Design review of a minibinder against Lysobacter biliverdin-producing heme oxygenase

Target sequence: MSLGPVRSHLRHATASAHGRVDALLPDGVTKHRDYAAYLRAMHRFVATSALPDGARDRYLPLLSDDLQTLGIVGEATPADAEPEDRYERLGWAYVFEGSSLGARLLLRQASALGFDGSAGARYLNEHAASSGWPDLLRQLEDATPDAGQLDRLVAASHRAFAAVEAALRDALRVEKEGTE

Starting binder, 73 residues: SDDDEFTEEEIEEMEKELDKLADKFVKLQKKAKKNKEDGRDKILEKIIKKKKEKTLKKYAKLLKKYGYNALYF

The site was a mostly helical part of the enzyme. The binder's first helix lay across target R104, L105 and R108, and its second helix touched target L101 and L105. Its C-terminal loop ran past target H18, D22 and Y94, ending with F73 among target V21, L25, Y38, M42, V164 and L168. Every structure and binding effect described here was computed, and none was measured. Mutations are always in the binder, and the baseline is the best design up to that point, beginning with the starting binder.

Variant 1. I11→R with K65→R left predicted binding about the same. Arginine at position 11, in the first helix, packed against target P134 as isoleucine had, though it brought a positive charge near target R138. K65, in the second helix, had only grazed target L3, and its replacement made no lasting contact. Neither mutation was kept.

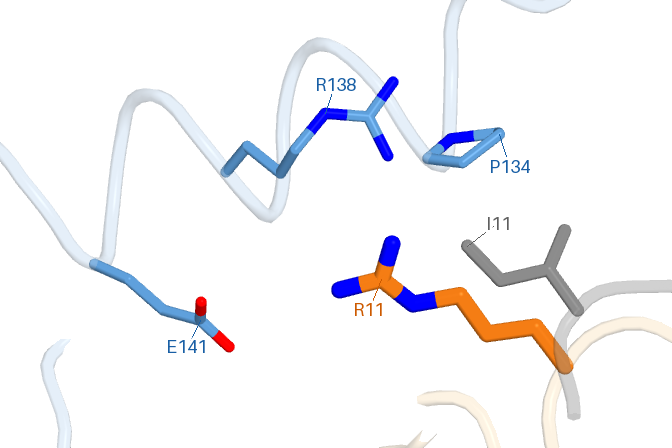
I11→R near target P134, R138 and E141, with the old side chain in gray, the new one in orange and target residues in blue. In every panel, a dashed line is a polar contact in that particular model; the text follows the consensus of the predictions, so the two can differ.

Variant 2. A22→I with Y72→V gave a large predicted loss. In the C-terminal loop, Y72 had packed against target D22, L25, G28 and L106 and hydrogen-bonded to the G28 backbone. Valine kept only the L25 contact and a backbone hydrogen bond to D22. In the first helix, I22 touched target R104 and R108 rather than L105 and R108, and the binder shifted. Either the shortened loop residue or the bulkier helix residue could have been responsible.

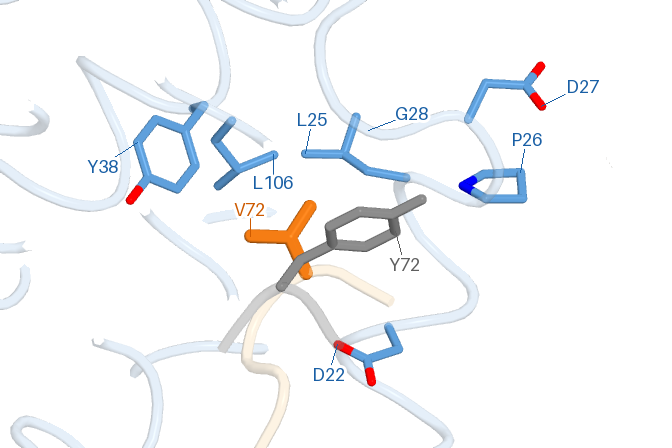
Y72→V beside target D22, L25, G28 and L106.

Variant 3. D19→I with L71→F was predicted to bind far worse. The model could not place the binder reliably, so no new contacts could be read. In the baseline, D19 formed salt bridges from the first helix to target R104 and R108, which isoleucine cannot do, and loop residue L71 rested on target L105. Lost charge pairing and crowding by the new ring were both plausible causes.

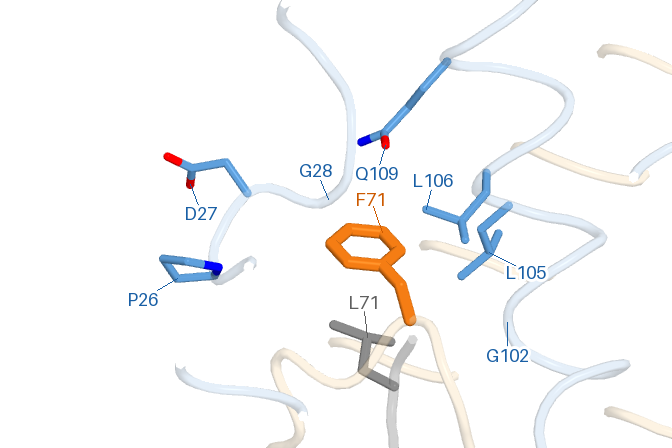
L71→F near target G102, L105, L106 and Q109.

Variant 4. N69→T with Y72→L produced a large predicted loss. Loop residue N69 had hydrogen-bonded to the backbone of target R11 and packed against R11, A15 and H18. Threonine still touched R11 but hydrogen-bonded to H18 instead. L72 reached target L25 and L106, yet lost the packing on D22 and G28 and the bond to the G28 backbone. As with valine, an aliphatic side chain seemed unable to do the whole job of tyrosine, though N69→T may have contributed.

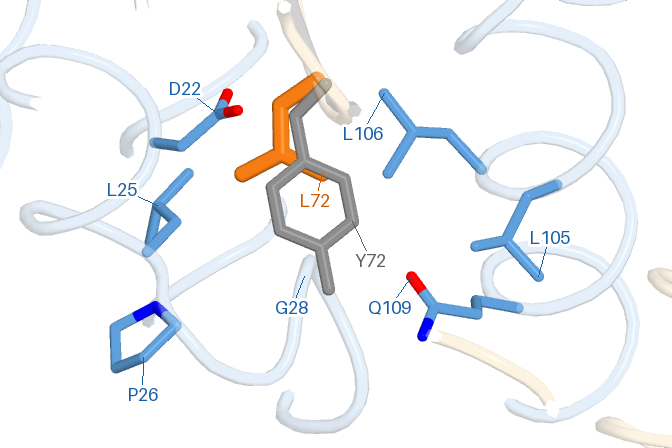
Y72→L among target D22, L25, G28 and L106.

Variant 5. D23→E made no appreciable difference to predicted binding. Both acids formed a salt bridge from the first helix to target R108, whose flexible side chain could presumably accommodate the extra methylene. The starting binder remained the baseline.

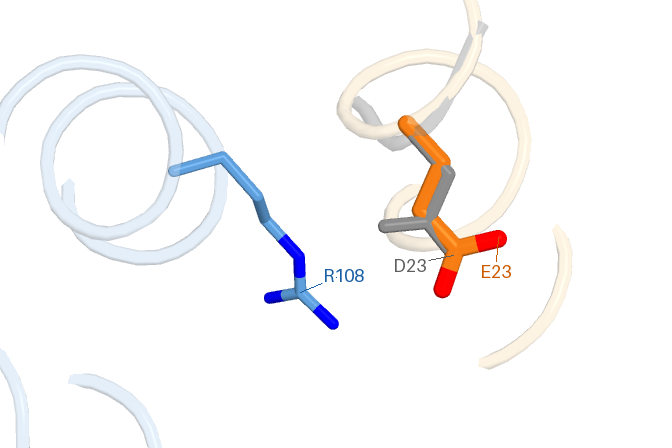
D23→E beside target R108.

Variant 6. E15→Y with Y68→I gave a predicted gain and became the baseline. In the first helix, position 15 traded a salt bridge with target R104 for packing against L101, R104 and P134, a surface that could suit a broad aromatic ring. Neighboring binder M14 also reached target L101. In the loop, I68 kept tyrosine's contacts with target H18, Y94, G98 and W133 but lost the hydrogen bond to the V95 backbone. This variant alone could not separate the two effects.

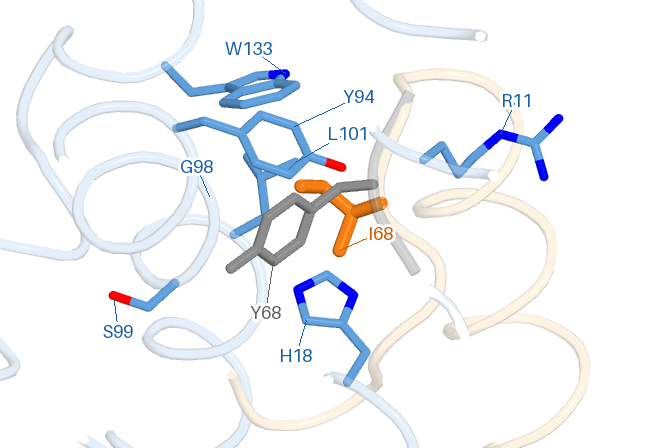
Y68→I among target H18, Y94, G98 and W133.

Variant 7. I68→Y, a reversion, was predicted to bind better still and was carried forward. Tyrosine recovered the hydrogen bond to the target V95 backbone and added packing on F161, suggesting that both its reach and its hydroxyl were useful. The design now differed from the start only by E15→Y, so that mutation accounted for the net predicted gain. Y15 no longer touched target L101, which left R104 and P134 as its partners.

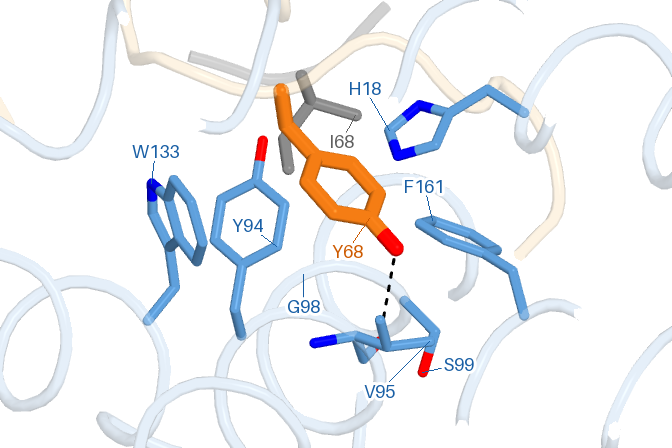
I68→Y among target H18, Y94, V95, W133 and F161.

Variant 8. A22→L with F73→L led to a large predicted loss, with no dependable binding pose. A22 had sat against target L105 and R108, while F73 had occupied the largely hydrophobic pocket around target V21, Y38, M42 and V164. Leucine might have been too big for the first site, too small for the second, or both.

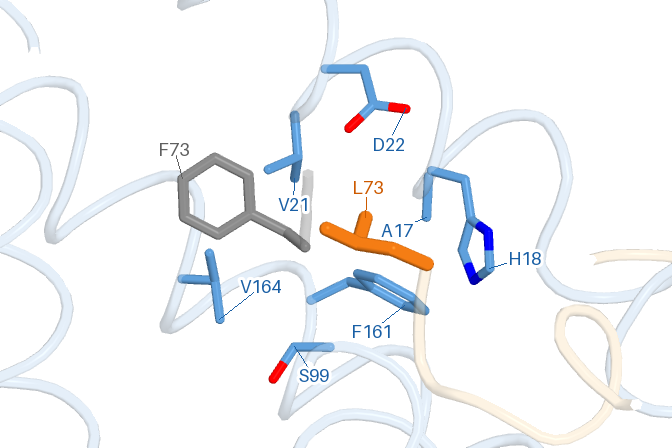
F73→L near target H18, V21, F161 and V164, with the variant overlaid on the earlier design's pose.

Variant 9. I11→M with Y68→N was predicted to bind worse. Methionine preserved the contact with target P134. Asparagine touched only target Y94 and W133, giving up H18, G98, F161 and the bond to the V95 backbone, and binder N69 also lost its contact with target A15. The short polar residue at position 68 was the likelier cause, since it left much of the tyrosine's pocket untouched.

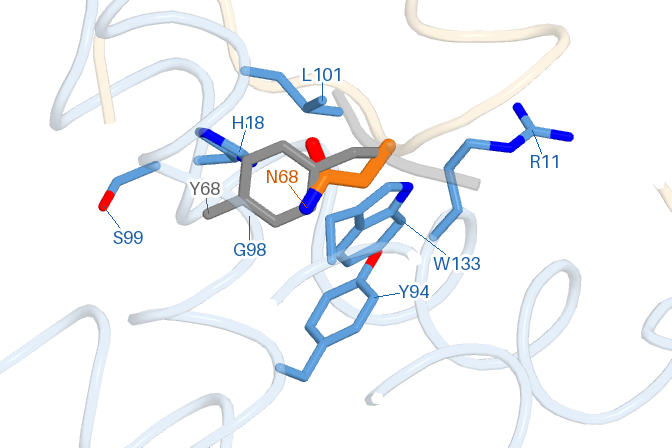
Y68→N near target H18, Y94, G98 and W133.

Variant 10. F25→Y with A70→P brought a predicted gain, and both mutations entered the baseline. Y25, in the first helix, packed on target L105 just as phenylalanine had. P70 lost alanine's backbone hydrogen bond to target H18 and only brushed H18 and D22. Elsewhere, binder Q29 gained a hydrogen bond to target Q109 and Y72 reached target D27, while Y59 lost its bond to the target L105 backbone. These contacts did not clearly explain the result. Proline may have stiffened the loop in a useful shape, but neither mutation was tried alone.

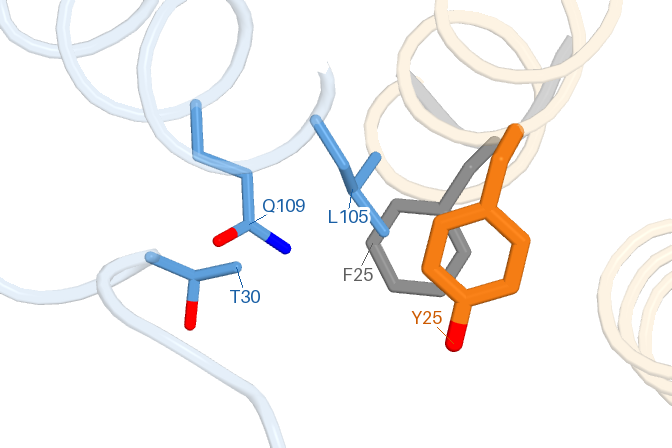
F25→Y near target T30, L105 and Q109.

Variant 11. I11→F left predicted binding essentially unchanged and was not adopted. The ring kept the contact with target P134 and added L137, while binder F73 lost touch with target M42. Together with the arginine variant, this suggested that position 11 tolerated quite different side chains without rewarding extra bulk.

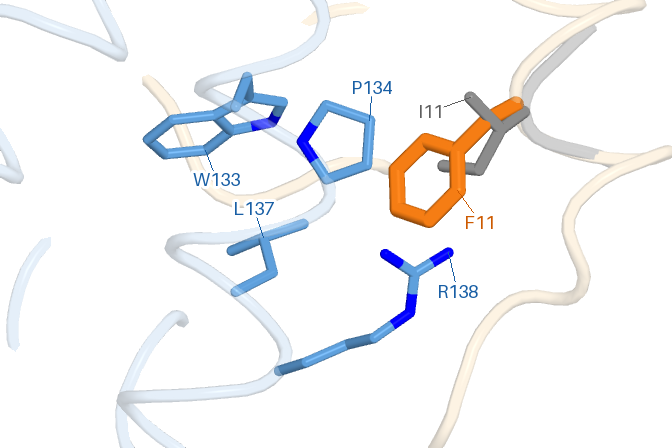
I11→F beside target P134 and L137.

Variant 12. D4→L with A22→L was predicted to bind far worse, and the binder's placement was again uncertain. D4, in the N-terminal loop, had made a backbone hydrogen bond to target R7 and lain near the like-charged E141, so its acid offered no obvious advantage. Every variant that enlarged A22 had suffered a large predicted loss, which pointed to limited room against target L105 and R108. Each had also carried a second mutation, so this remained an inference.

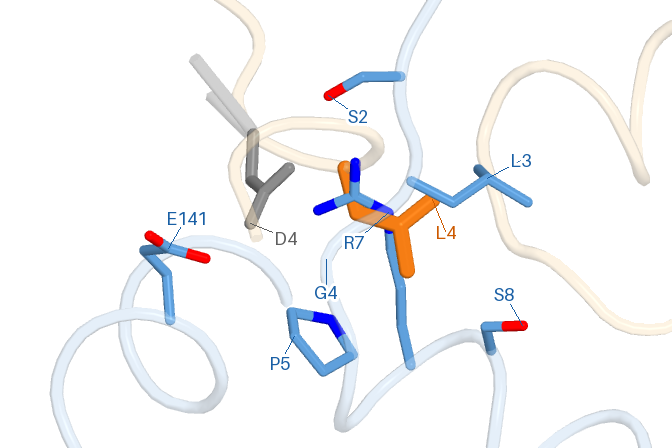
D4→L near target P5, R7 and E141, with the variant superposed on the earlier design's pose.

Variant 13. Y68→L with F73→W resulted in a predicted loss. Leucine kept target Y94, G98, L101 and W133 but lost H18, F161 and the bond to the V95 backbone. Tryptophan still packed against target V21, D22, Y38, M42 and V164 but missed L25 and L168, and its backbone hydrogen bond moved from D22 to H18. The larger ring apparently sat differently in the pocket, although the cost could not be divided between the two positions.

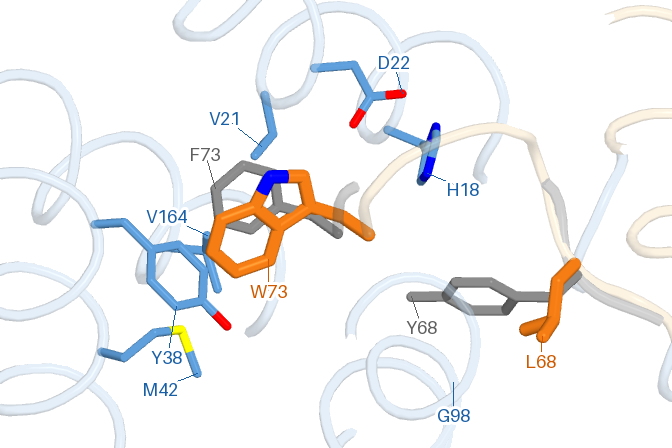
F73→W and Y68→L among target H18, V21, Y38, M42, G98 and V164.

Variant 14. F6→K with Q29→P was predicted to bind worse. F6, in the N-terminal loop, had packed on target R7 and L137, and Q29 had hydrogen-bonded to target Q109. Neither replacement held a consistent contact. Lysine may have been repelled by R7, and proline may have disturbed the first helix as well as removing the hydrogen bond.

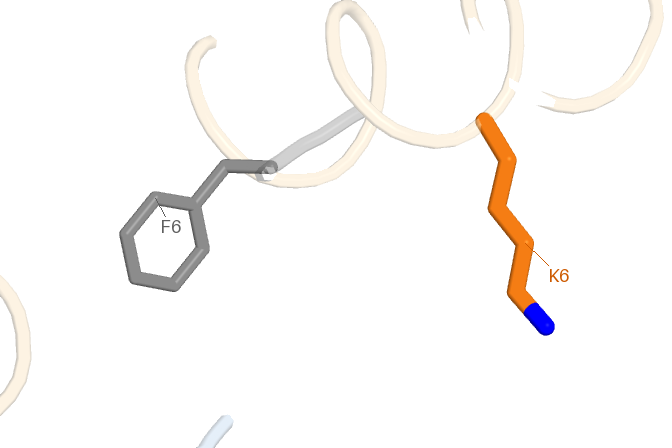
F6→K, with the old binder overlaid on the new pose and no target residue near enough to be drawn.

Variant 15. Y68→H with F73→Y gave a large predicted loss. Histidine kept target H18, Y94, G98 and W133 but lost L101, F161 and the bond to the V95 backbone. Y73 made backbone hydrogen bonds to target H18 and D22, yet packed only on V21 and Y38. A hydroxyl was probably hard to accommodate among target M42, V164 and L168, though the smaller ring at position 68 may have shared the blame.

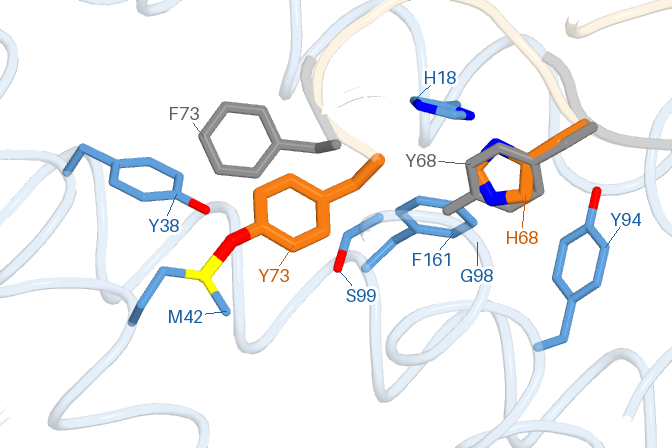
F73→Y and Y68→H near target H18, Y38, M42, Y94 and F161.

Variant 16. S1→R with Y68→Q showed a predicted loss. The binder's first residue made no lasting contact in either form. Glutamine gained a hydrogen bond to target H18 but lost Y94, F161 and the bond to the V95 backbone. Position 68 was therefore the more likely cause, with the new polar contact seemingly unable to make up for the missing ring.

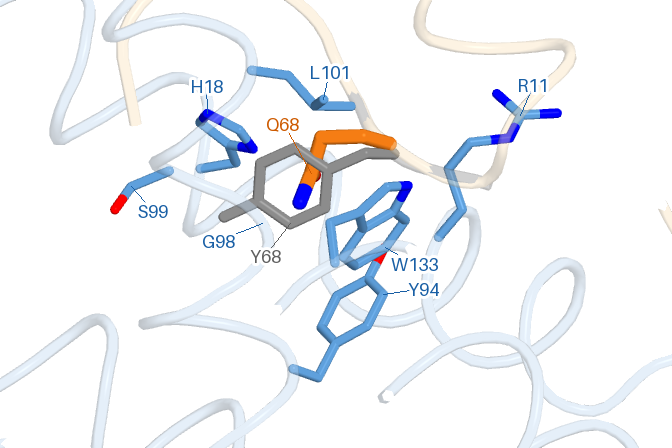
Y68→Q among target H18, Y94, G98, L101 and W133.

The best design overall was variant 10, which carried E15→Y, F25→Y and A70→P and was predicted to bind far better than the start.

Final binder: SDDDEFTEEEIEEMYKELDKLADKYVKLQKKAKKNKEDGRDKILEKIIKKKKEKTLKKYAKLLKKYGYNPLYF

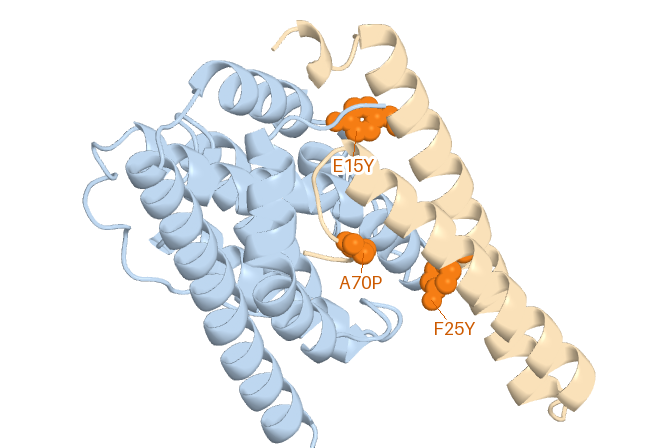
The final complex, with the target in pale blue, the binder in pale orange and the side chains that differ from the start as orange spheres.

The predictions favored a binder anchored by three aromatic residues in its C-terminal loop. Position 68 did best as tyrosine, packing among target H18, Y94, W133 and F161 and bonding to the V95 backbone, which no replacement did. The predictions also favored tyrosine at 72, spanning target G28 and L106, and phenylalanine at 73, in the pocket lined by target V21, M42, V164 and L168. The evidence for these two came from paired mutations, as did the case for keeping N69 and L71.

Along the first helix, the predictions favored tyrosine at 15 against target R104 and P134, acids at 19 and 23 facing the target's arginines, and alanine at 22. Y25 and P70 were supported only as a pair, while position 11 was permissive. Changes that accompanied predicted losses, and so looked best avoided, included enlarging residue 22, removing the charge at 19, shrinking residue 68 or 72, altering the ring at 73, and giving up F6 and Q29 together.